Redesigning a minibinder against an IrrE N-terminal-like domain-containing protein

The target is an IrrE N-terminal-like domain-containing protein.

Target sequence: MYRPDIKRKQSGAPVLSRKEIDIIGENLVDEFMPEALKTPQEIDIDLFVQDYLGMEQDFQYLSHCGLYLGMTVFNDTDKIPVYNPANNCAEYISAKAHTVIIDNTLLEENQEHRYRFTMGHEASHGYLHKEYFAYDPNQITLFDFMGQAPVPMVQCRIDTKKLEAKQIKTWTDRDWMEWQANALSSAILMPESMVRLIAENFGNLNLPKRLLCYAMIEKVASVFNVSFEAAGYRLKQLGYISGETKLDADVLNMFSYDLIWNY

Starting binder: MRLTIEIYRGPNVTVVVVYAQDEDGDPSIFFIIIDEDEDGDTDIYISKRLLRFLEEEGLLELLEEILEEALEER

The two are predicted to dock like this:
């Protein structure tokens, strides 16, 4: 398994730039499936997580209402909170360290893009963040004094806007690690070199710029089996489209052309 | 329902833009992207949104006609 030396804070939280995360993602994909770095294509995220990263995958209802999409288990525990729909109650299950738990609602037919990104996100926590969640018996906190155990896992919520609303100056280690998990998931699903290869093929088309941007987004989304929004963000990060372009597929229908034919 | 297409041909990629407009709405826009490699092999990428739209409208047969026109040699 690819394992670079990563600079870490005293807390164990990694210090990583976007460029470093893209390099990590590229090397992980290269070691798992080198052909995915020769011809742009989606990877099997389940095989990547299960066979390459060696993480267990489990599927549970993580909440009554679908609020939590995924969870990464860093330490063995018998206190994983799950919802039991048969009994309409919360219960605890056991899980081993290095388990990704995905909410069962993501297994529904219309959830594939969210499933793939969430799986990559939780696996990225497992790859990057073990040191932060390691229990240190020499540290005493108010919660230790009150008999509360350290949290052995991290949960991913459906609401992603929370991090974007916070000023970077106020980001905690947890905020940075959420950003890192998203960035690495994106880099694994959409490797920088392959996105650039796709985008550069559009350079010789005589297409209006707005249509060109949307066509590139569509191609990236289709090739890597990701959402339109995820593909658009990736192309923006890599400098192929501007931040002024709205990346909502529903707005693509806002113009007319001279060429109209009827069926 | 009104469908119109525009075909933009480059050396390595062809982009088909499909416009779908009902009587009162703004047109919906979809893409078909056709890659051709050095060996002459073609890969066709069709928007899942377009496939779903054509299926829901009962117009999947038009996809073959669109692709035949887009794949015509110059």
């Amino acid at each position: 398994m690819y394992r670079p030396d990563i600079k870490r804070k005293q807390s164990g939280a990694p210090v990583l730039s976007r460029k470093e995360i893209d390099i990590i993602g590229e090397n992980l994909v290269d070691e798992f499936m080198p052909e995915a770095l020769k011809t742009p294509q989606e990877i099997d995220i389940d095989l990547f997580v299960q066979d390459y990263l060696g993480m267990e995958q489990d599927f549970q209802y993580l909440s009554h209402c679908g609020l939590y999409l995924g969870m990464t288990v860093f330490n063995d525990t018998d206190k994983i909170p799950v919802y039991n729909p048969a009994n309409n109650c919360a219960e605890y299950i056991s899980a081993k360290a290095h388990t990704v738990i995905i909410d069962n609602t993501l297994l529904e037919e219309n959830q594939e893009h969210r499933y793939r990104f969430t799986m990559g996100h939780e696996a990225s926590h497992g790859y990057l963040h073990k040191e932060y969640f390691a229990y240190d018996p020499n540290q005493i906190t108010l919660f230790d004094f009150m008999g509360q155990a350290p949290v052995p896992m991290v949960q991913c919520r459906i609401d992603t806007k929370k991090l974007e609303a916070k000023q970077i100056k106020t980001w905690t280690d947890r905020d940075w690690m959420e950003w890192q998990a998203n960035a690495l998931s994106s880099a694994i699903l959409m490797p920088e070199s392959m996105v650039r290869l796709i985008a550069e093929n559009f350079g010789n088309l005589n297409l209006p710029k707005r249509l060109l941007c949307y066509a590139m987004i569509e191609k990236v989304a289709s090739v890597f089996n990701v959402s339109f929004e995820a593909a658009g963000y990736r192309l923006k990060q890599l400098g192929y489209i501007s931040g002024e372009t709205k990346l909502d597929a529903d707005v693509l229908n806002m113009f007319s052309y001279d060429l109209i034919w009827n069926y | 329902m009104r469908l119109t297409i525009e075909i933009y041909r480059g050396p390595n990629v062809t982009v088909v833009v499909v416009y779908a407009q009902d009587e009162d709405g703004d047109p919906s826009i979809f893409f078909i992207i056709i890659d051709e490699d050095e060996d002459g092999d073609t890969d066709i990428y069709i928007s899942k949104r377009l496939l779903r739209f054509l299926e829901e409208e009962g117009l999947l047969e038009l996809l073959e006609e669109i692709l035949e026109e887009a794949l015509e040699e110059r």

Every structure and binding outcome here is a computational prediction, and none comes from an experiment.

1. Q: Binder Ser28 grazes target Asn253, so what does the replacement S28T do? A: The mutant ties in silico with the starting design, which remains the template, meaning the best design so far. Thr28 makes no lasting target contact, so its extra methyl probably adds little.

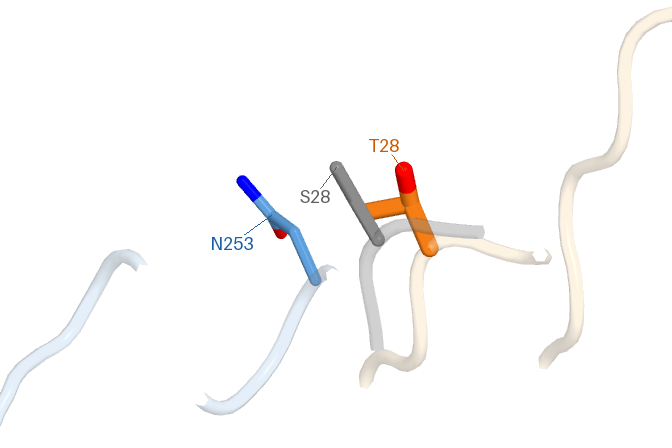
S28T beside target Asn253, with the old side chain gray, the new one orange and the target blue. Only one of the repeated predictions is pictured each time, with dashes for its possible hydrogen bonds; the text counts only contacts that most of the models share.

2. Q: What about R9Y with I33F, where Arg9 brushes target Leu205 and Ile33 rests against target Phe202 and Lys219? A: This mutant outperforms the template in silico and takes its place. The binder shifts, and its Lys48 gains a salt bridge to target Glu112. Tyr9 still only brushes Leu205, while Phe33 adds target Ala215 and Glu218 to the old contacts. The broad ring plausibly covers this helical surface better, though neither replacement is tested alone.

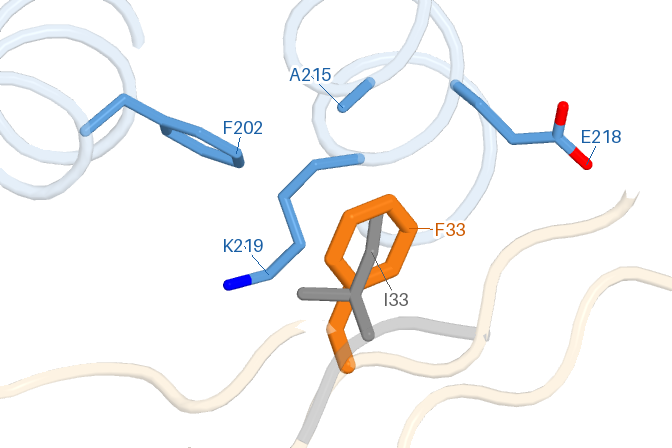
I33F with target Phe202, Ala215, Glu218 and Lys219.

3. Q: Binder Tyr8 lies along target Asn206, Leu207 and Pro208, and binder Phe31 against target Tyr214, Ala215 and Glu218. How do Y8M and F31N fare? A: They underperform the template in silico by a wide margin. The binder cannot be placed reliably, which suggests that at least one of these rings anchors it.

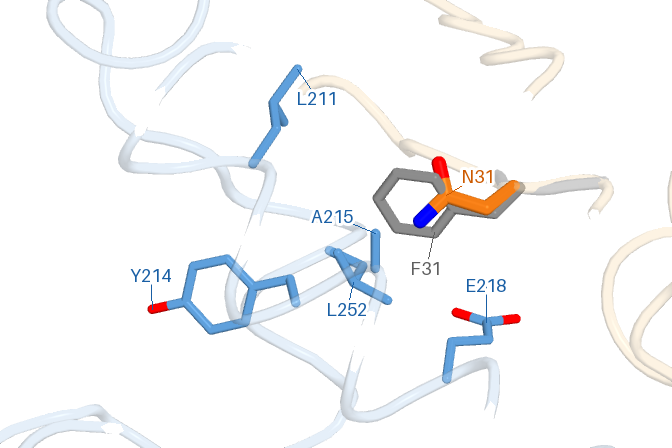
F31N laid onto the template's pose, near target Tyr214, Ala215 and Glu218.

4. Q: What happens with V13L, at a valine touching target Asn201 and Leu205? A: The mutant outperforms in silico and becomes the template. Leu13 keeps both neighbors and reaches target Phe202, probably because the longer side chain fills more of this greasy patch. Elsewhere, binder Ile29 gains a backbone hydrogen bond with target Met254.

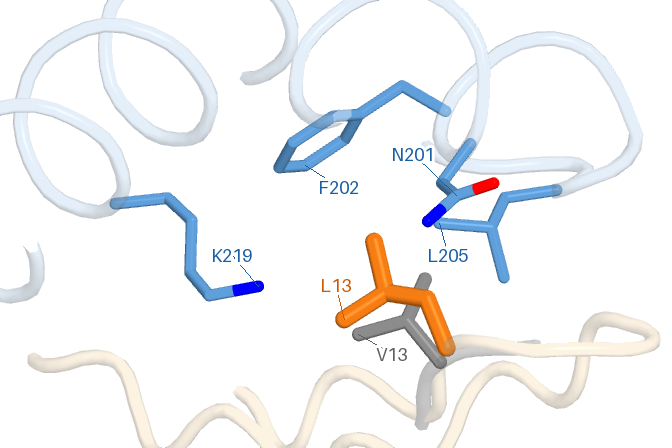
V13L with target Asn201, Phe202 and Leu205.

5. Q: How do P27V, F33H, R52K and E64L do together? Pro27 meets target Met254, Phe33 covers the patch around target Phe202, and Arg52 and Glu64 have no stable target partner. A: In silico, the mutant underperforms the template. His33 hydrogen-bonds to target Glu218, but the binder shifts, its Val27 makes no lasting contact, and its Arg49 loses a salt bridge to Glu218. The more polar ring may be a cause.

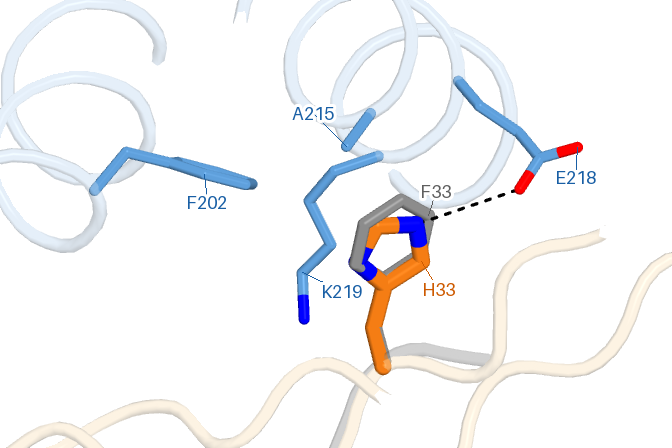
F33H with target Phe202, Ala215, Glu218 and Lys219.

6. Q: What if P27V comes with S28A, I46V and L50F? Pro27 and, more lightly, Ser28 touch target Met254, while Ile46 and Leu50 have no consistent target contact. A: This combination outperforms in silico, giving a new template. Val27 nestles against target Phe255, Tyr257 and Ile260 and forms a backbone hydrogen bond with Phe255. Ala28 skims target Leu252 and Asn253, and the other two stay uninvolved. Removing proline frees a backbone NH, which may help pairing with this target loop, although Val27 makes no such bond in the previous mutant.

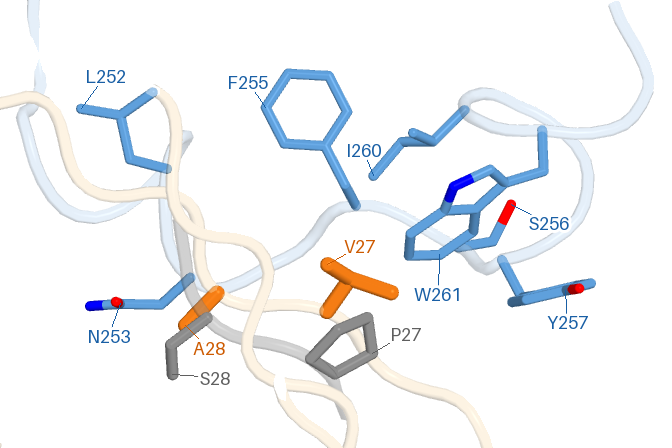
P27V and S28A with target Leu252, Asn253, Phe255, Tyr257 and Ile260.

7. Q: What follows from Y19K, Q21E, I29V and F33H? Tyr19 contacts target Leu211, Ile260 and Trp261, Gln21 grazes target Tyr257, Ile29 bonds to target Leu252's backbone, and Phe33 covers its usual patch. A: The mutant underperforms heavily in silico. Lys19 keeps only Leu211, Glu21 disengages, Val29 loses the backbone bond, and His33 again bonds to target Glu218. Thinner hydrophobic packing is a likely cause.

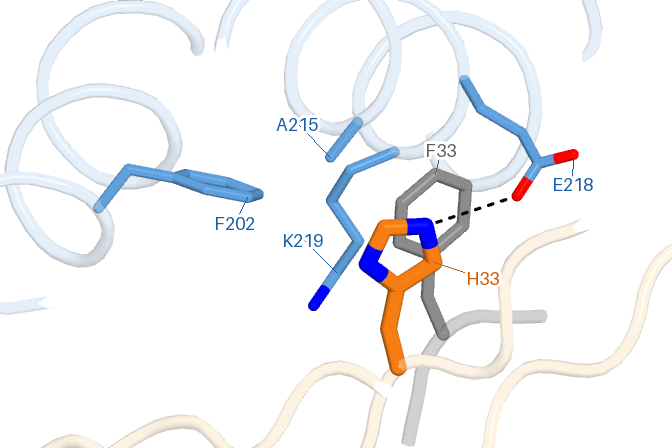
F33H among target Phe202, Ala215, Glu218 and Lys219.

8. Q: Binder Arg49 hydrogen-bonds to target Asn253, so what does R49W change? A: It underperforms the template in silico. Trp49 only skims target Asp258 and Trp261, and binder Lys48 loses its salt bridge. A flexible, charged side chain seems to suit this spot better than a bulky ring.

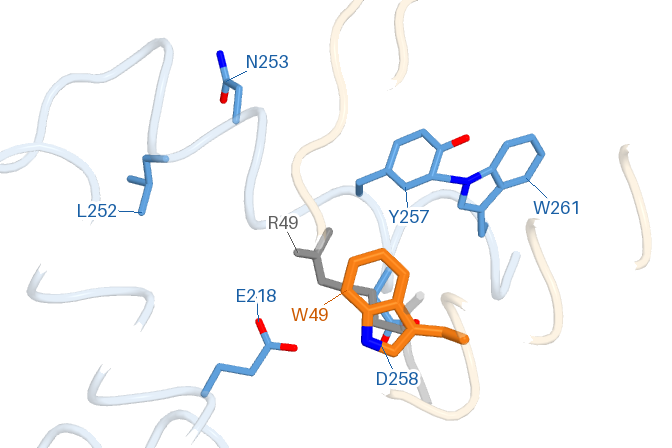
R49W with target Asn253, Asp258 and Trp261.

9. Q: What do D43K, K48D, E61D and L67V bring? Of the old residues, only Lys48 steadily engages the target, through its salt bridge to Glu112. A: The mutant outperforms in silico, and all four replacements enter the template. Asp48 merely brushes target His113, but binder Arg49 regains its bridge to target Glu218, and binder Ile29 settles against target Leu211 and Leu252. These indirect gains may explain the result, though no single replacement can be credited.

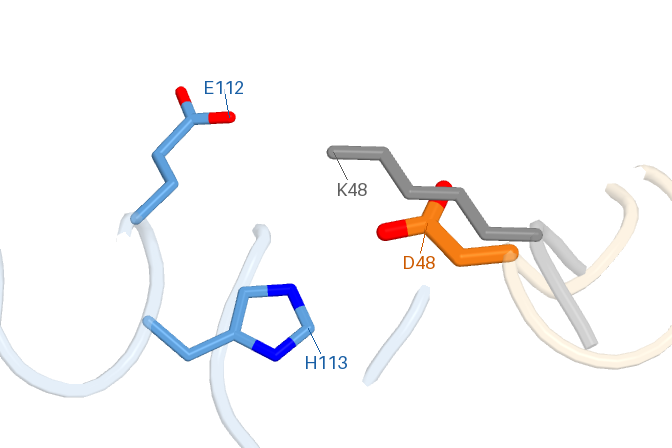
K48D with target Glu112 and His113.

10. Q: How about L13F, F33V, S47Q and D48N? Leu13 and Phe33 both lean on target Phe202, Ser47 grazes target Glu218 and Ser222, and Asp48 brushes target His113. A: In silico, this mutant greatly underperforms the template. No reliable binding geometry emerges, so contacts cannot explain the result, but altering both residues at Phe202 may spoil the fit.

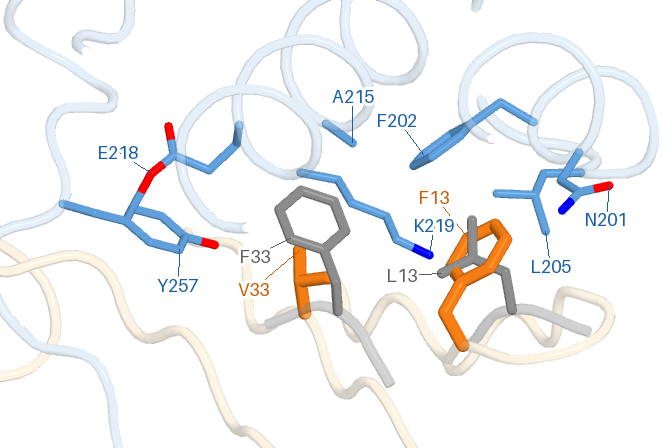
L13F and F33V with target Asn201, Phe202, Leu205 and Lys219.

11. Q: Binder Thr4 and Glu6 lightly touch target Trp261, while binder Tyr19 and Phe33 hold their usual patches. What comes of T4Y, E6M, Y19L and F33E? A: The mutant underperforms sharply in silico. The binder shifts, bringing Tyr4, Met6 and Leu19 against target Tyr257, and Glu33 forms a salt bridge with target Lys219. These gains apparently cannot offset losing Phe33's packing and binder Val27's backbone bond.

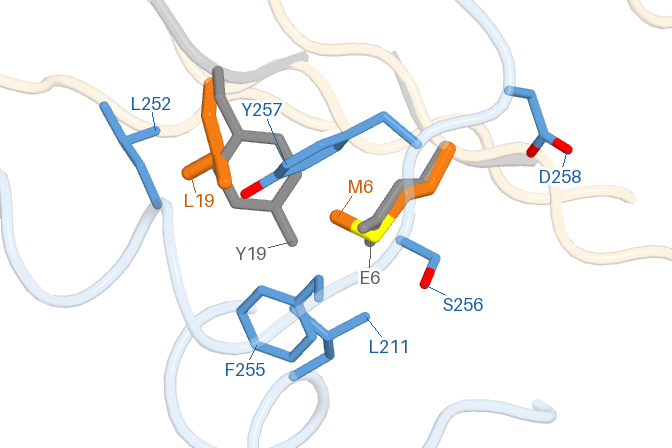
Y19L and E6M near target Leu211, Leu252, Phe255 and Tyr257, with the old binder laid onto the new pose.

12. Q: What does F33V do alone, given that Phe33 spans target Phe202, Ala215, Glu218 and Lys219? A: It underperforms the template in silico by a large margin. Val33 reaches only Phe202 and Lys219, and binder Tyr19 and Val27 lose contacts too. The large ring therefore seems to help seat the rest of the binder.

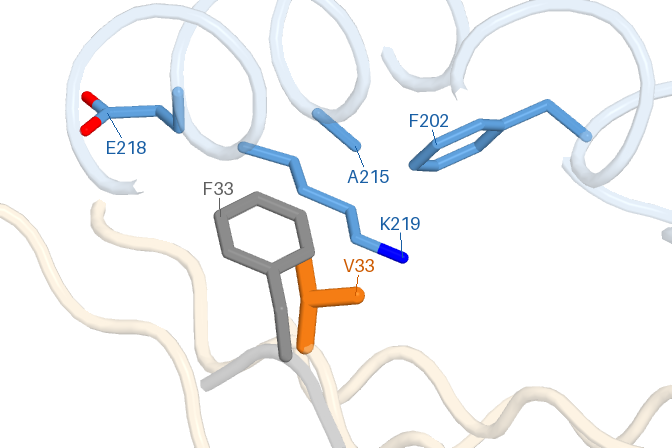
F33V with target Phe202, Ala215, Glu218 and Lys219.

13. Q: And Y19F, A28T, F33N and R52K? Tyr19 and Phe33 sit as before, Ala28 skims target Leu252 and Asn253, and Arg52 grazes target Asn110. A: The set underperforms in silico. Thr28 rests against Asn253, but Phe19 loses target Leu211, Lys52 disengages, and Asn33 retains only target Lys219. A small, polar residue probably leaves that patch poorly covered.

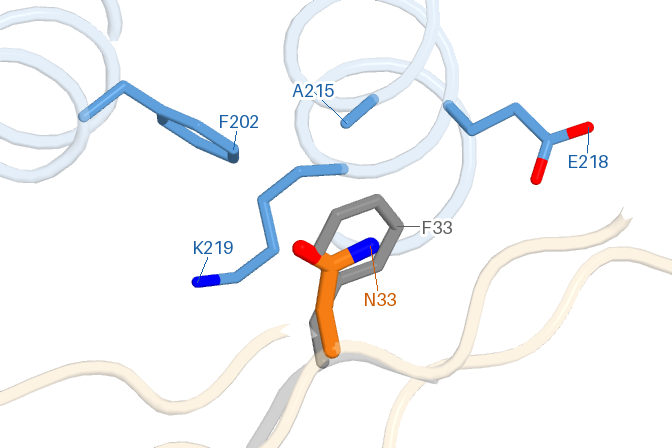
F33N with target Phe202, Ala215, Glu218 and Lys219.

14. Q: What if A28T, F33N and R52K, starting from those same contacts, come with E72R, at a glutamate with no stable target partner? A: This mutant also underperforms in silico. Arg72 finds no partner, and the other three behave as before. Binder Tyr19 is intact here, which points to the shared replacements, most plausibly F33N.

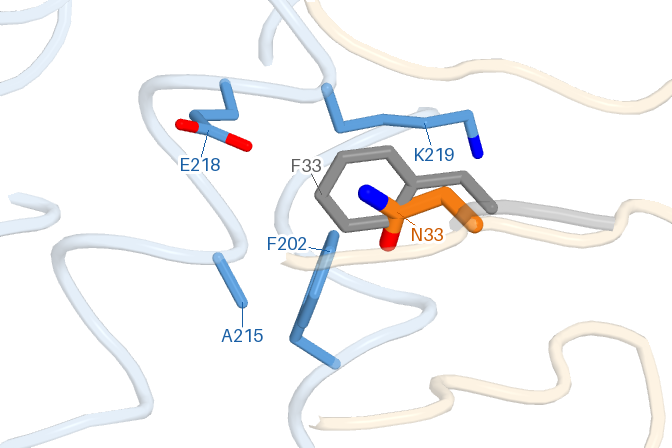
F33N beside target Phe202, Ala215, Glu218 and Lys219.

15. Q: How do G10W and V17Y fare, where Gly10 brushes target Leu205 and Val17 grazes target Leu207 and Leu211? A: The pair underperforms the template severely in silico. Trp10 meets target Asn204 and Leu205, and Tyr17 meets Leu211, but the binder shifts and its Tyr8 and Leu13 lose contacts. The added bulk may pry it out of position.

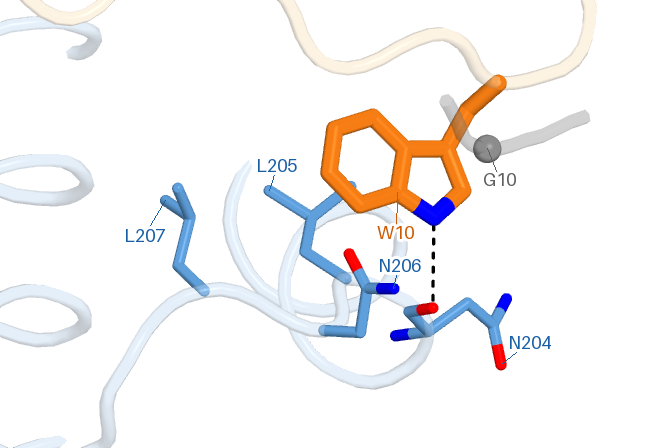
G10W with target Asn204, Leu205, Asn206 and Leu207.

The best design overall is mutant 9, which far outperforms the start in silico and has a confidently predicted interface. It carries R9Y, V13L, P27V, S28A, I33F, D43K, I46V, K48D, L50F, E61D and L67V.

Final binder: MRLTIEIYYGPNLTVVVVYAQDEDGDVAIFFIFIDEDEDGDTKIYVSDRFLRFLEEEGLLDLLEEIVEEALEER

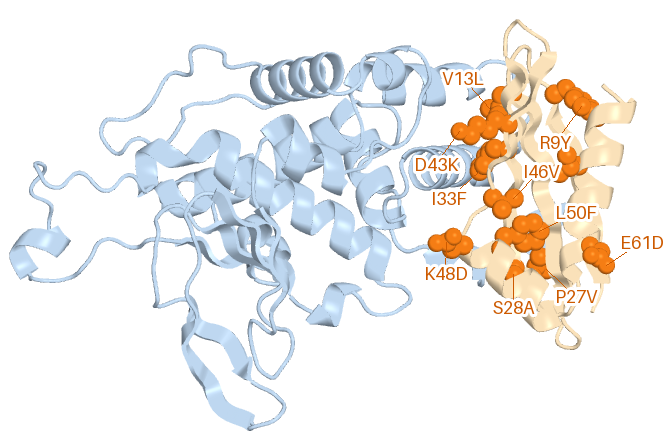
The final complex, with the target pale blue, the binder pale orange and side chains that differ from the start as orange spheres.

The predictions favor a binder whose strands present a hydrophobic face to this target. The clearest preferences are a large, nonpolar ring at binder position 33 and leucine over valine at 13, both meeting target Phe202. The aromatic binder residues Tyr8, Tyr19 and Phe31 look worth keeping, though they are changed only in combinations. Binder Val27 and Ile29 supply aliphatic packing and backbone hydrogen bonds at target Phe255 and Leu252, while binder Asp35 and Arg49 complement the charges of target Lys219 and Glu218.

The predictions disfavor smaller or polar residues at binder position 33, tryptophan at 49, and bulky rings at 10 and 17 together. New contacts tend not to improve predicted binding when they come at the expense of the hydrophobic anchors.